The starting design is an 85-residue minibinder modelled against 8-oxo-dGTP diphosphatase from Alphaproteobacteria.

Target: MKVVFCSSAIIKNKNGEILLMSRKQKDSFINSWEFPGGKLKNNENFAVALFRELKEELNIKIDINKLSNYEFFKHQYRSFLLMMYVFEVTEWTGKIISKEGELLRWVSAKELKKAKLLPANTKVVNYFLK

Starting design: MKKEKVEKLVLEPLEKFEKDYKEYKGKSVSTLAEEAKKSLKKEMKKAKTKEEILDAADKVGYLYSLFATKKELEEYVKKLDKIFE

Here is the predicted structure of the unmutated complex.
């Protein structure tokens, strides 16, 4: 069984909006929006991986010891099982900027339901948003 | 049989987790482990398929997986695969 381990963040601003990213593939963006995050490296746990990914993708630092709202998710794709922790992030230092040319979009809870998300993230939306 | 092997596999790291940590999210680790063991037993009794057995195992596995590295998680998955071979 092939398993992929990922950390993702639900980054909320003061208005309760959630940050989404659209990956660039060649000269176009993919047709799905995602939460920031990525795969674990061998010697990382989920929180350490999240810290690294947010710094790399968005140029922000979080305090992993203050992460208190998170949940575990599984999703079976055709060729692999995704195992993912999703963390709510409401505090960070630095300005959020796209370091790799992704589009960034702040969305309300209502708009998030309309967004075209990868399948695993639909479960995340249902859990964290009413 | 396979259920018992999976239960043993997931409970072993939980015992180490309880030894190494006293609190998690401001809660006693021993209390969380007791709750997880109860959930595991309840869900494992109902489990019929491989998927259901693995979902039951997650009732315990979520605590360990938060602290485990990718390498440790991969070793755990390999042991699970061996049980179902």
């Amino acid at each position: 069984m092939k398993v992929v381990f990922c950390s993702s963040a639900i980054i909320k601003n003061k208005n309760g909006e959630i940050l989404l990213m659209s990956r660039k593939q060649k000269d176009s963006f993919i047709n799905s929006w995602e939460f920031p995050g990525g795969k674990l490296k061998n010697n990382e746990n989920f929180a350490v991986a999240l810290f690294r990914e947010l710094k790399e993708e968005l140029n922000i630092k979080i305090d992993i010891n203050k992460l208190s709202n998170y949940e575990f998710f599984k999703h079976q794709y055709r060729s692999f099982l995704l195992m993912m922790y999703v963390f709510e992030v409401t505090e960070w230092t630095g300005k959020i900027i796209s370091k790799e040319g992704e589009l960034l979009r702040w969305v309300s809870a209502k708009e998030l339901k309309k967004a075209k998300l990868l399948p695993a993230n639909t479960k995340v939306v249902n859990y964290f948003l009413k | 049989m396979k259920k018992e092997k999976v239960e043993k596999l997931v409970l072993e790291p939980l015992e180490k987790f309880e030894k190494d940590y006293k609190e998690y999210k401001g809660k006693s680790v021993s209390t969380l482990a007791e709750e997880a063991k109860k959930s595991l037993k309840k869900e494992m009794k109902k489990a019929k398929t491989k998927e259901e057995i693995l979902d039951a195992a997650d009732k315990v596995g979520y605590l360990y997986s938060l602290f485990a590295t990718k390498k440790e998680l991969e070793e755990y998955v390999k042991k699970l695969d061996k049980i179902f071979e």

The binder's third helix lies against target strand residues Tyr70, Tyr85 and Phe87, and its fourth helix meets the target's Val3, Phe5 and Phe46. Where these helices join, the binder makes backbone hydrogen bonds to the target loop spanning Leu40 to Asn45. All structures and outcomes here are computed predictions, and real binding may differ. Each variant is built on, and compared with, the best design so far, called the incumbent.

With phenylalanine in place of Leu54, the binder is predicted to bind about equally well. This third-helix leucine only grazes the target's Met1 and Lys74. The ring packs against Met1, but this peripheral contact apparently adds little, and leucine stays.

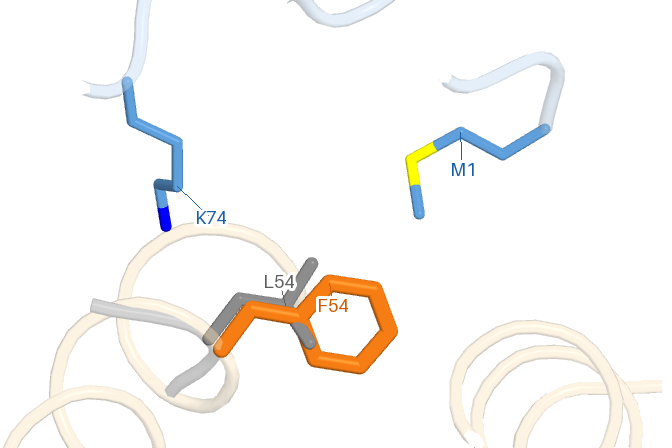
Phenylalanine (orange) in place of Leu54 (gray), with target Met1 and Lys74 (blue). Each close-up shows one of several predicted models, with close polar atoms joined by dashes; the discussion ignores those that don't recur across predictions.

Glutamate in place of Lys70 likely makes a looser binder. At the start of the fourth helix, lysine lies along the target's Leu40, Lys41 and Asn42. Glutamate keeps the backbone hydrogen bond to target Glu44 and reaches Phe5, but loses Lys41. Its shorter reach or reversed charge may suit this loop less well.

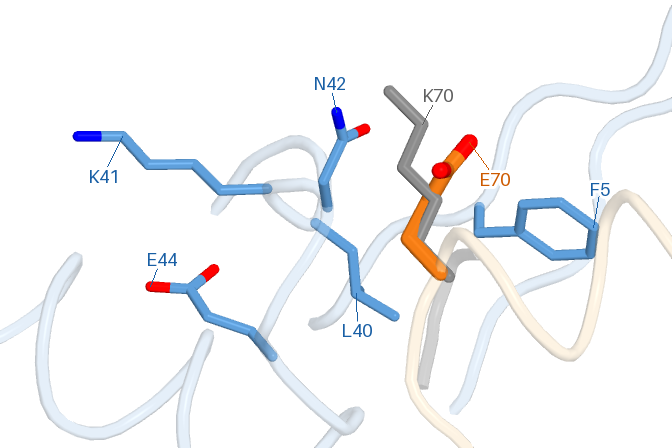
Glutamate in place of Lys70, with target Phe5, Leu40, Lys41, Asn42 and Glu44.

Threonine in place of Lys25, together with tryptophan in place of Glu74, is predicted to make binding far worse. Tryptophan packs on the target's Val3 and Phe5, where glutamate made little contact, but binder loop positions 24 and 25 both let go of target Tyr70. That loss may outweigh the gain, although the substitutions cannot be judged separately.

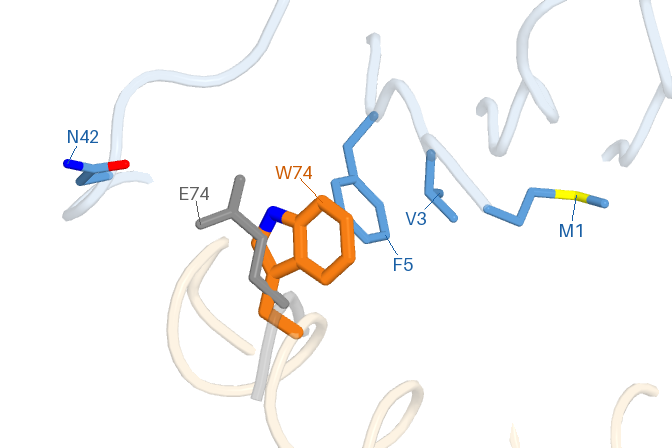
Tryptophan in place of Glu74, with target Met1, Val3, Phe5 and Asn42.

Methionine in place of Leu73 seems, in the model, to make little difference. Both side chains pack from the fourth helix against the target's Phe5 and Phe46, so a flexible hydrophobic residue of similar size appears to serve equally well. The incumbent keeps leucine.

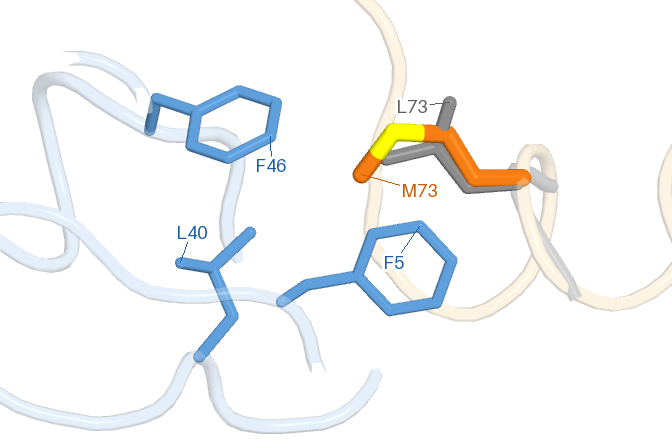
Methionine in place of Leu73, with target Phe5, Leu40 and Phe46.

If we introduce valine in place of Lys70, we expect looser binding. Like glutamate, valine touches the target's Phe5 and loses Lys41. The binder's backbone hydrogen bonds to target Asn42 and Glu44 also disappear, as does the packing of binder Thr69. Since a neutral replacement falls short too, lysine's length may matter as well as its charge.

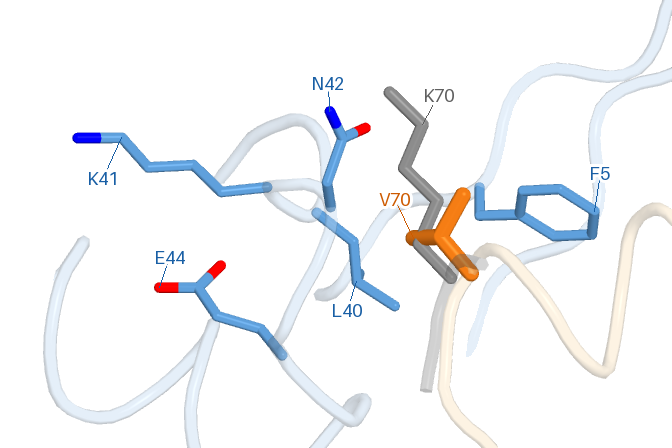
Valine in place of Lys70, with target Phe5, Leu40, Lys41, Asn42 and Glu44.

For this binder, phenylalanine in place of Leu73 is predicted to hinder binding severely. The ring adds the target's Met83 to Phe5 and Phe46, yet the third helix loses contacts with target Lys74 and Phe87. Where leucine and methionine fit, a rigid ring may push the binder out of register.

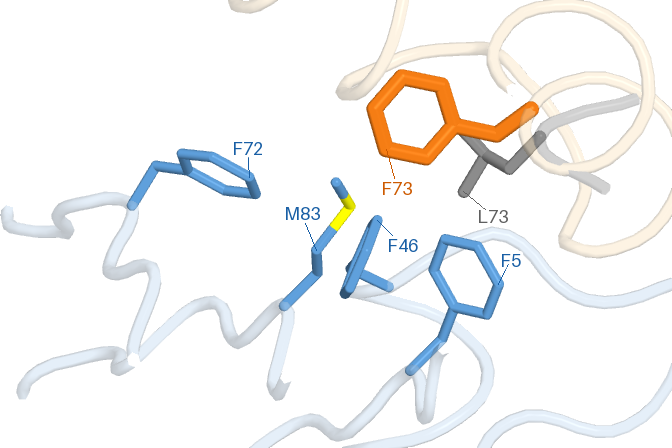
Phenylalanine in place of Leu73, with target Phe5, Phe46, Phe72 and Met83.

With tryptophan in place of Asp55, we expect an equivalent binder. The third helix gives up a salt bridge to the target's Lys74, and tryptophan finds no lasting partner, while binder Ser65 gains a hydrogen bond to target Tyr85. The salt bridge appears dispensable, but the substitution is not retained.

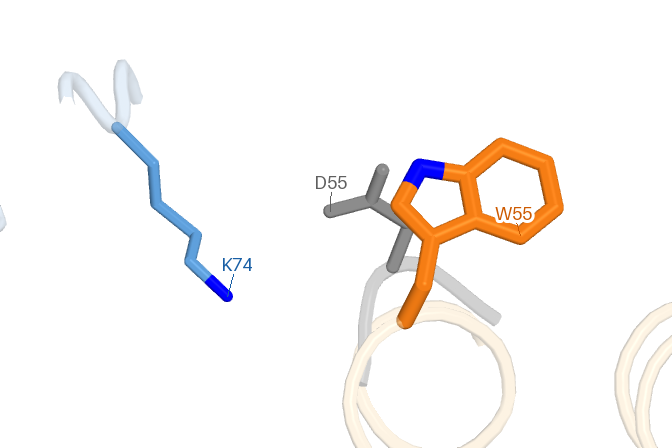
Tryptophan in place of Asp55, with target Lys74.

Phenylalanine in place of Asp81 likely leaves the binder neither tighter nor looser. Late in the fourth helix, the ring still packs on the target's Met1 but cannot make aspartate's hydrogen bond to its backbone. Gains and losses elsewhere appear to balance, and aspartate stays.

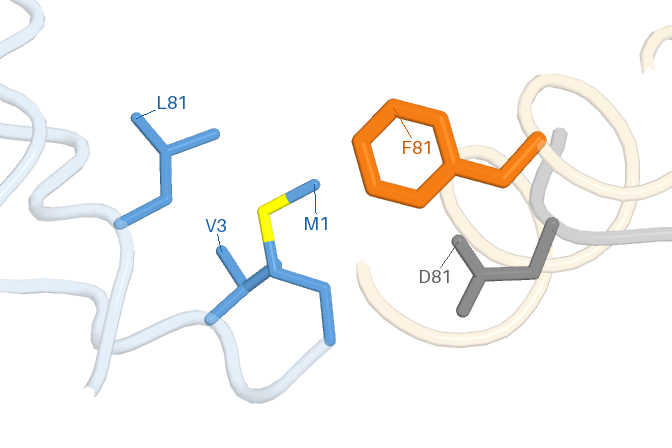
Phenylalanine in place of Asp81, with target Met1, Val3 and Leu81.

Glycine in place of Lys71 and glutamate in place of Leu73 together make the predicted binding far worse. The model no longer places the binder reliably. Glycine could loosen the helix where its backbone bonds to target Asn42, and glutamate would bring a charge against target Phe5 and Phe46. Either might be responsible.

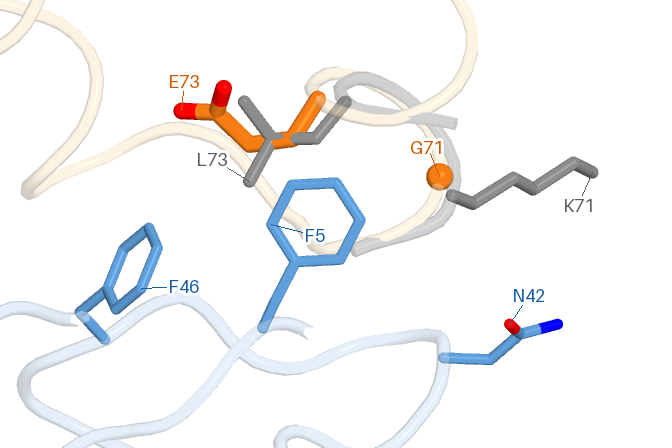
Glycine in place of Lys71 and glutamate in place of Leu73, with target Phe5, Asn42 and Phe46.

Tyrosine in place of Phe67, combined with isoleucine in place of Thr69, seems to hurt predicted binding badly. No dependable binding arrangement emerges. In the incumbent, Phe67 only brushes the target's Asn45, while Thr69 rests on target Asn43 and Glu44. The pair may disturb the turn between the helices, but there are no new contacts to confirm this.

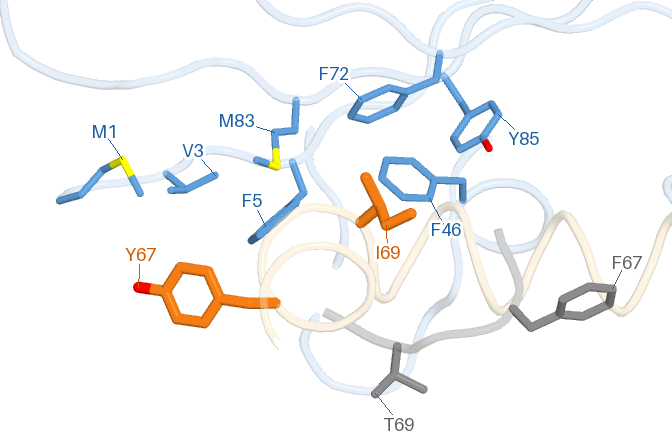
Tyrosine in place of Phe67 and isoleucine in place of Thr69, laid onto the earlier pose, with target residues including Phe5, Phe46 and Tyr85.

If we introduce phenylalanine in place of Val77, the model predicts tighter binding. Valine reaches only the target's Val3, whereas the ring spans Met1, Val3, Phe5 and Met83. One helical turn beyond binder Leu73, there appears to be room for an aromatic group to cover more hydrophobic surface. This variant becomes the incumbent.

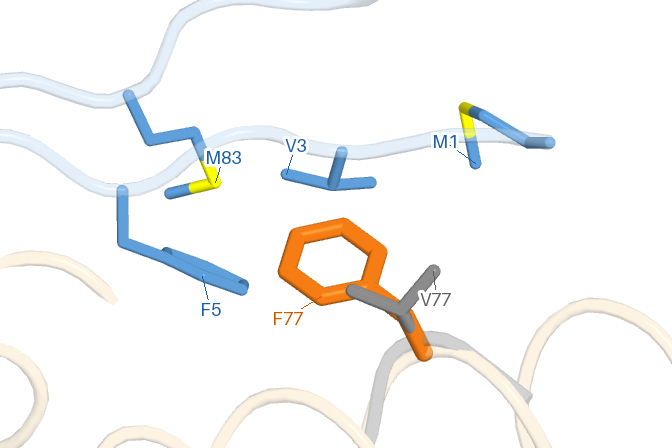
Phenylalanine in place of Val77, with target Met1, Val3, Phe5 and Met83.

For this binder, phenylalanine in place of Tyr24 is predicted to be roughly neutral. The loop residue still packs on the target's Tyr70, although removing its hydroxyl costs a hydrogen bond to target Tyr85. That bond seems to contribute little, and the incumbent is unchanged.

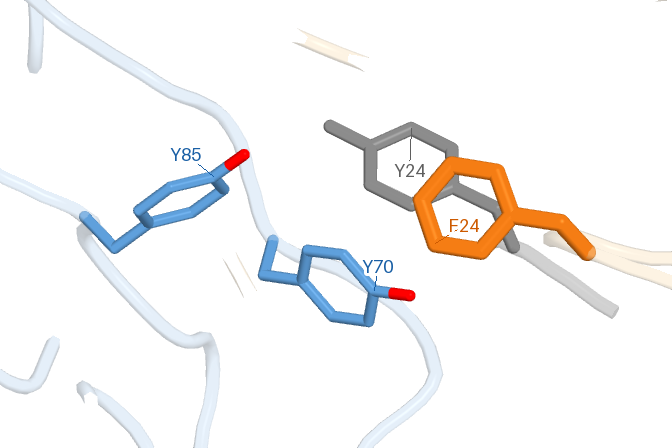
Phenylalanine in place of Tyr24, with target Tyr70 and Tyr85.

With proline in place of Glu74, we expect a far inferior binder. The model cannot settle on a position for it. Glutamate scarcely touches the target's Phe5 and Asn42, so the likely cause is structural: proline lacks the amide hydrogen needed within the fourth helix and may distort it.

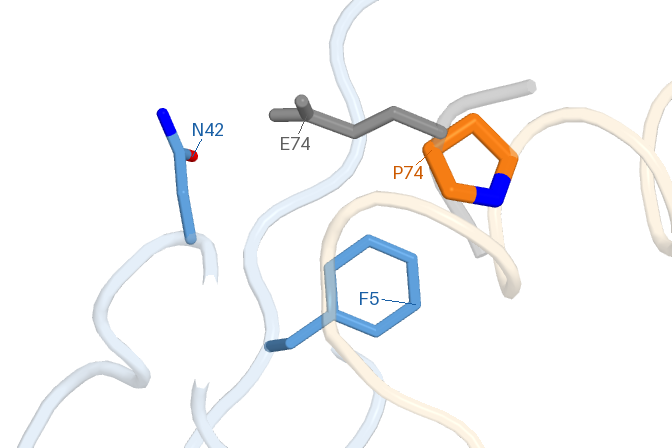
Proline in place of Glu74, with target Phe5 and Asn42.

Threonine in place of Ser65, along with phenylalanine in place of Leu66, likely makes a tighter binder. At the end of the third helix, threonine trades serine's hydrogen bond to target Tyr85 for packing on target Phe72. Phenylalanine meets the same target residues as leucine, Tyr70, Tyr85 and Phe87, perhaps filling this aromatic patch more fully. Binder Phe67 also gains a backbone hydrogen bond to target Asn45. Both substitutions pass into the new incumbent.

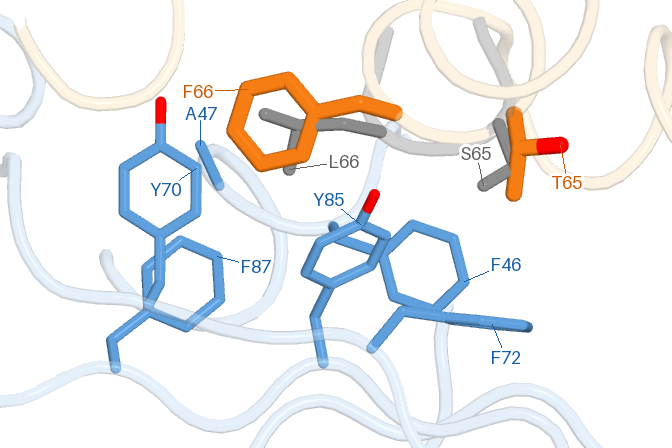
Threonine in place of Ser65 and phenylalanine in place of Leu66, with target residues including Tyr70, Phe72, Tyr85 and Phe87.

Glutamine in place of Asp58 and lysine in place of Leu63 together make the predicted binding worse. Neither original third-helix residue holds the target steadily in this incumbent. Glutamine gains a hydrogen bond and packing with target Lys74, and lysine finds no partner. Contacts with target Asn42 and Asn45 are lost, but which substitution causes this is unclear.

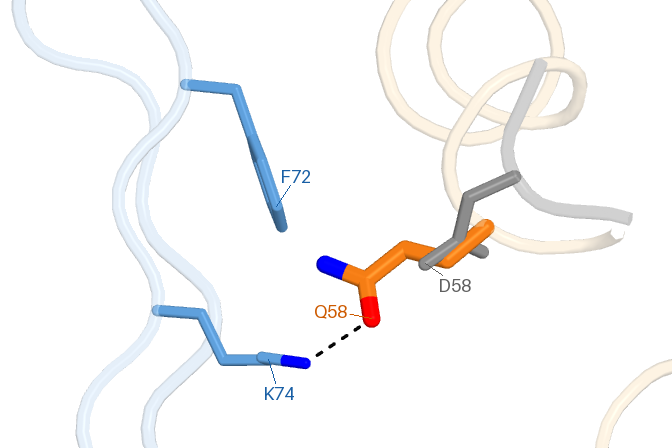
Glutamine in place of Asp58, with the old binder laid onto the new pose and target Phe72 and Lys74 shown.

Restoring leucine in place of Phe66 seems to hurt predicted binding. Leucine touches the same three target aromatics, and a salt bridge to target Lys74 returns, but the recently gained contacts with target Asn42 and Asn45 vanish. Because binder Thr65 remains, this variant isolates a benefit from Phe66, which is kept.

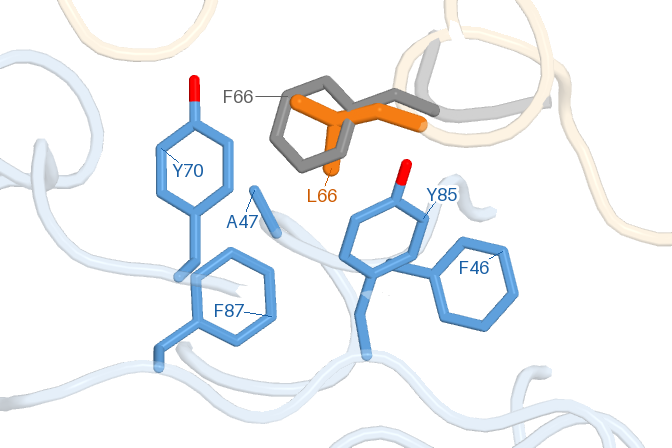
Leucine in place of Phe66, with target Phe46, Ala47, Tyr70, Tyr85 and Phe87.

If we introduce valine in place of Tyr24, the prediction is looser binding. Valine keeps neither the packing on target Tyr70 nor the hydrogen bond to target Tyr85. Since phenylalanine was tolerated here, the ring is probably what counts, and tyrosine stays.

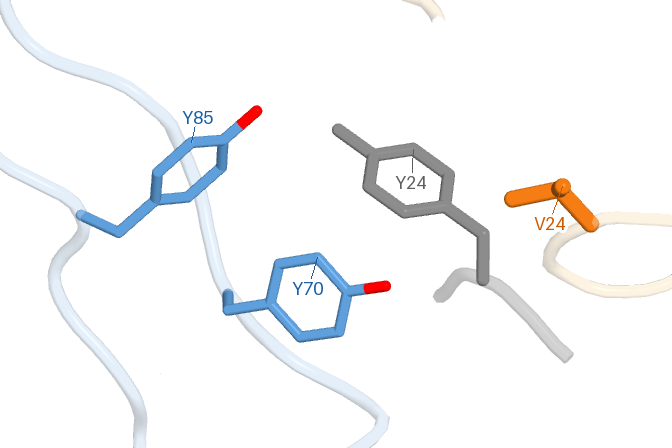
Valine in place of Tyr24, with target Tyr70 and Tyr85.

The best design overall carries Thr65, Phe66 and Phe77. Its interface is modelled with confidence, and it is predicted to bind far better than the starting design.

Final design: MKKEKVEKLVLEPLEKFEKDYKEYKGKSVSTLAEEAKKSLKKEMKKAKTKEEILDAADKVGYLYTFFATKKELEEYFKKLDKIFE

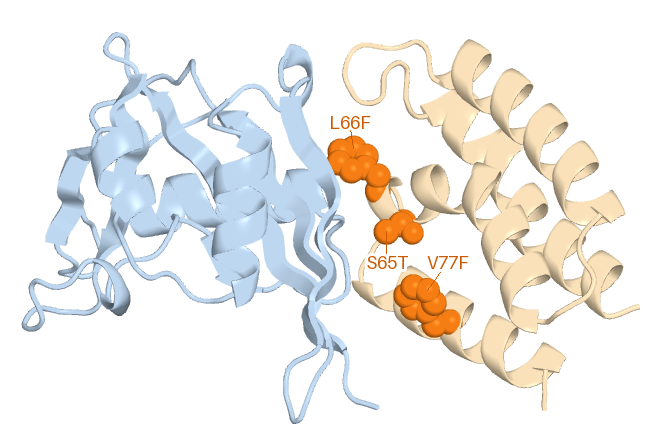
The final complex, with the target pale blue, the binder pale orange and the side chains that differ from the start as orange spheres.

For this target, the predictions favor aromatic rings on two hydrophobic patches: binder Phe66 against the target's Tyr70, Tyr85 and Phe87, and binder Phe77 against its Phe5 and Met83. They also favor tyrosine or phenylalanine at binder position 24, beside target Tyr70. Binder position 73 suits leucine or methionine, and position 70 suits a long lysine lying along the target loop, with the backbone hydrogen bonds to that loop intact. Binder Thr65 packs on target Phe72, though its separate value is untested.

The predictions argue against a ring at binder position 73, glutamate or valine at 70, valine at 24 and proline within the fourth helix. Salt bridges to the target's Lys74 appear optional, and large aromatics at binder positions 54, 55 and 81 bring no expected gain.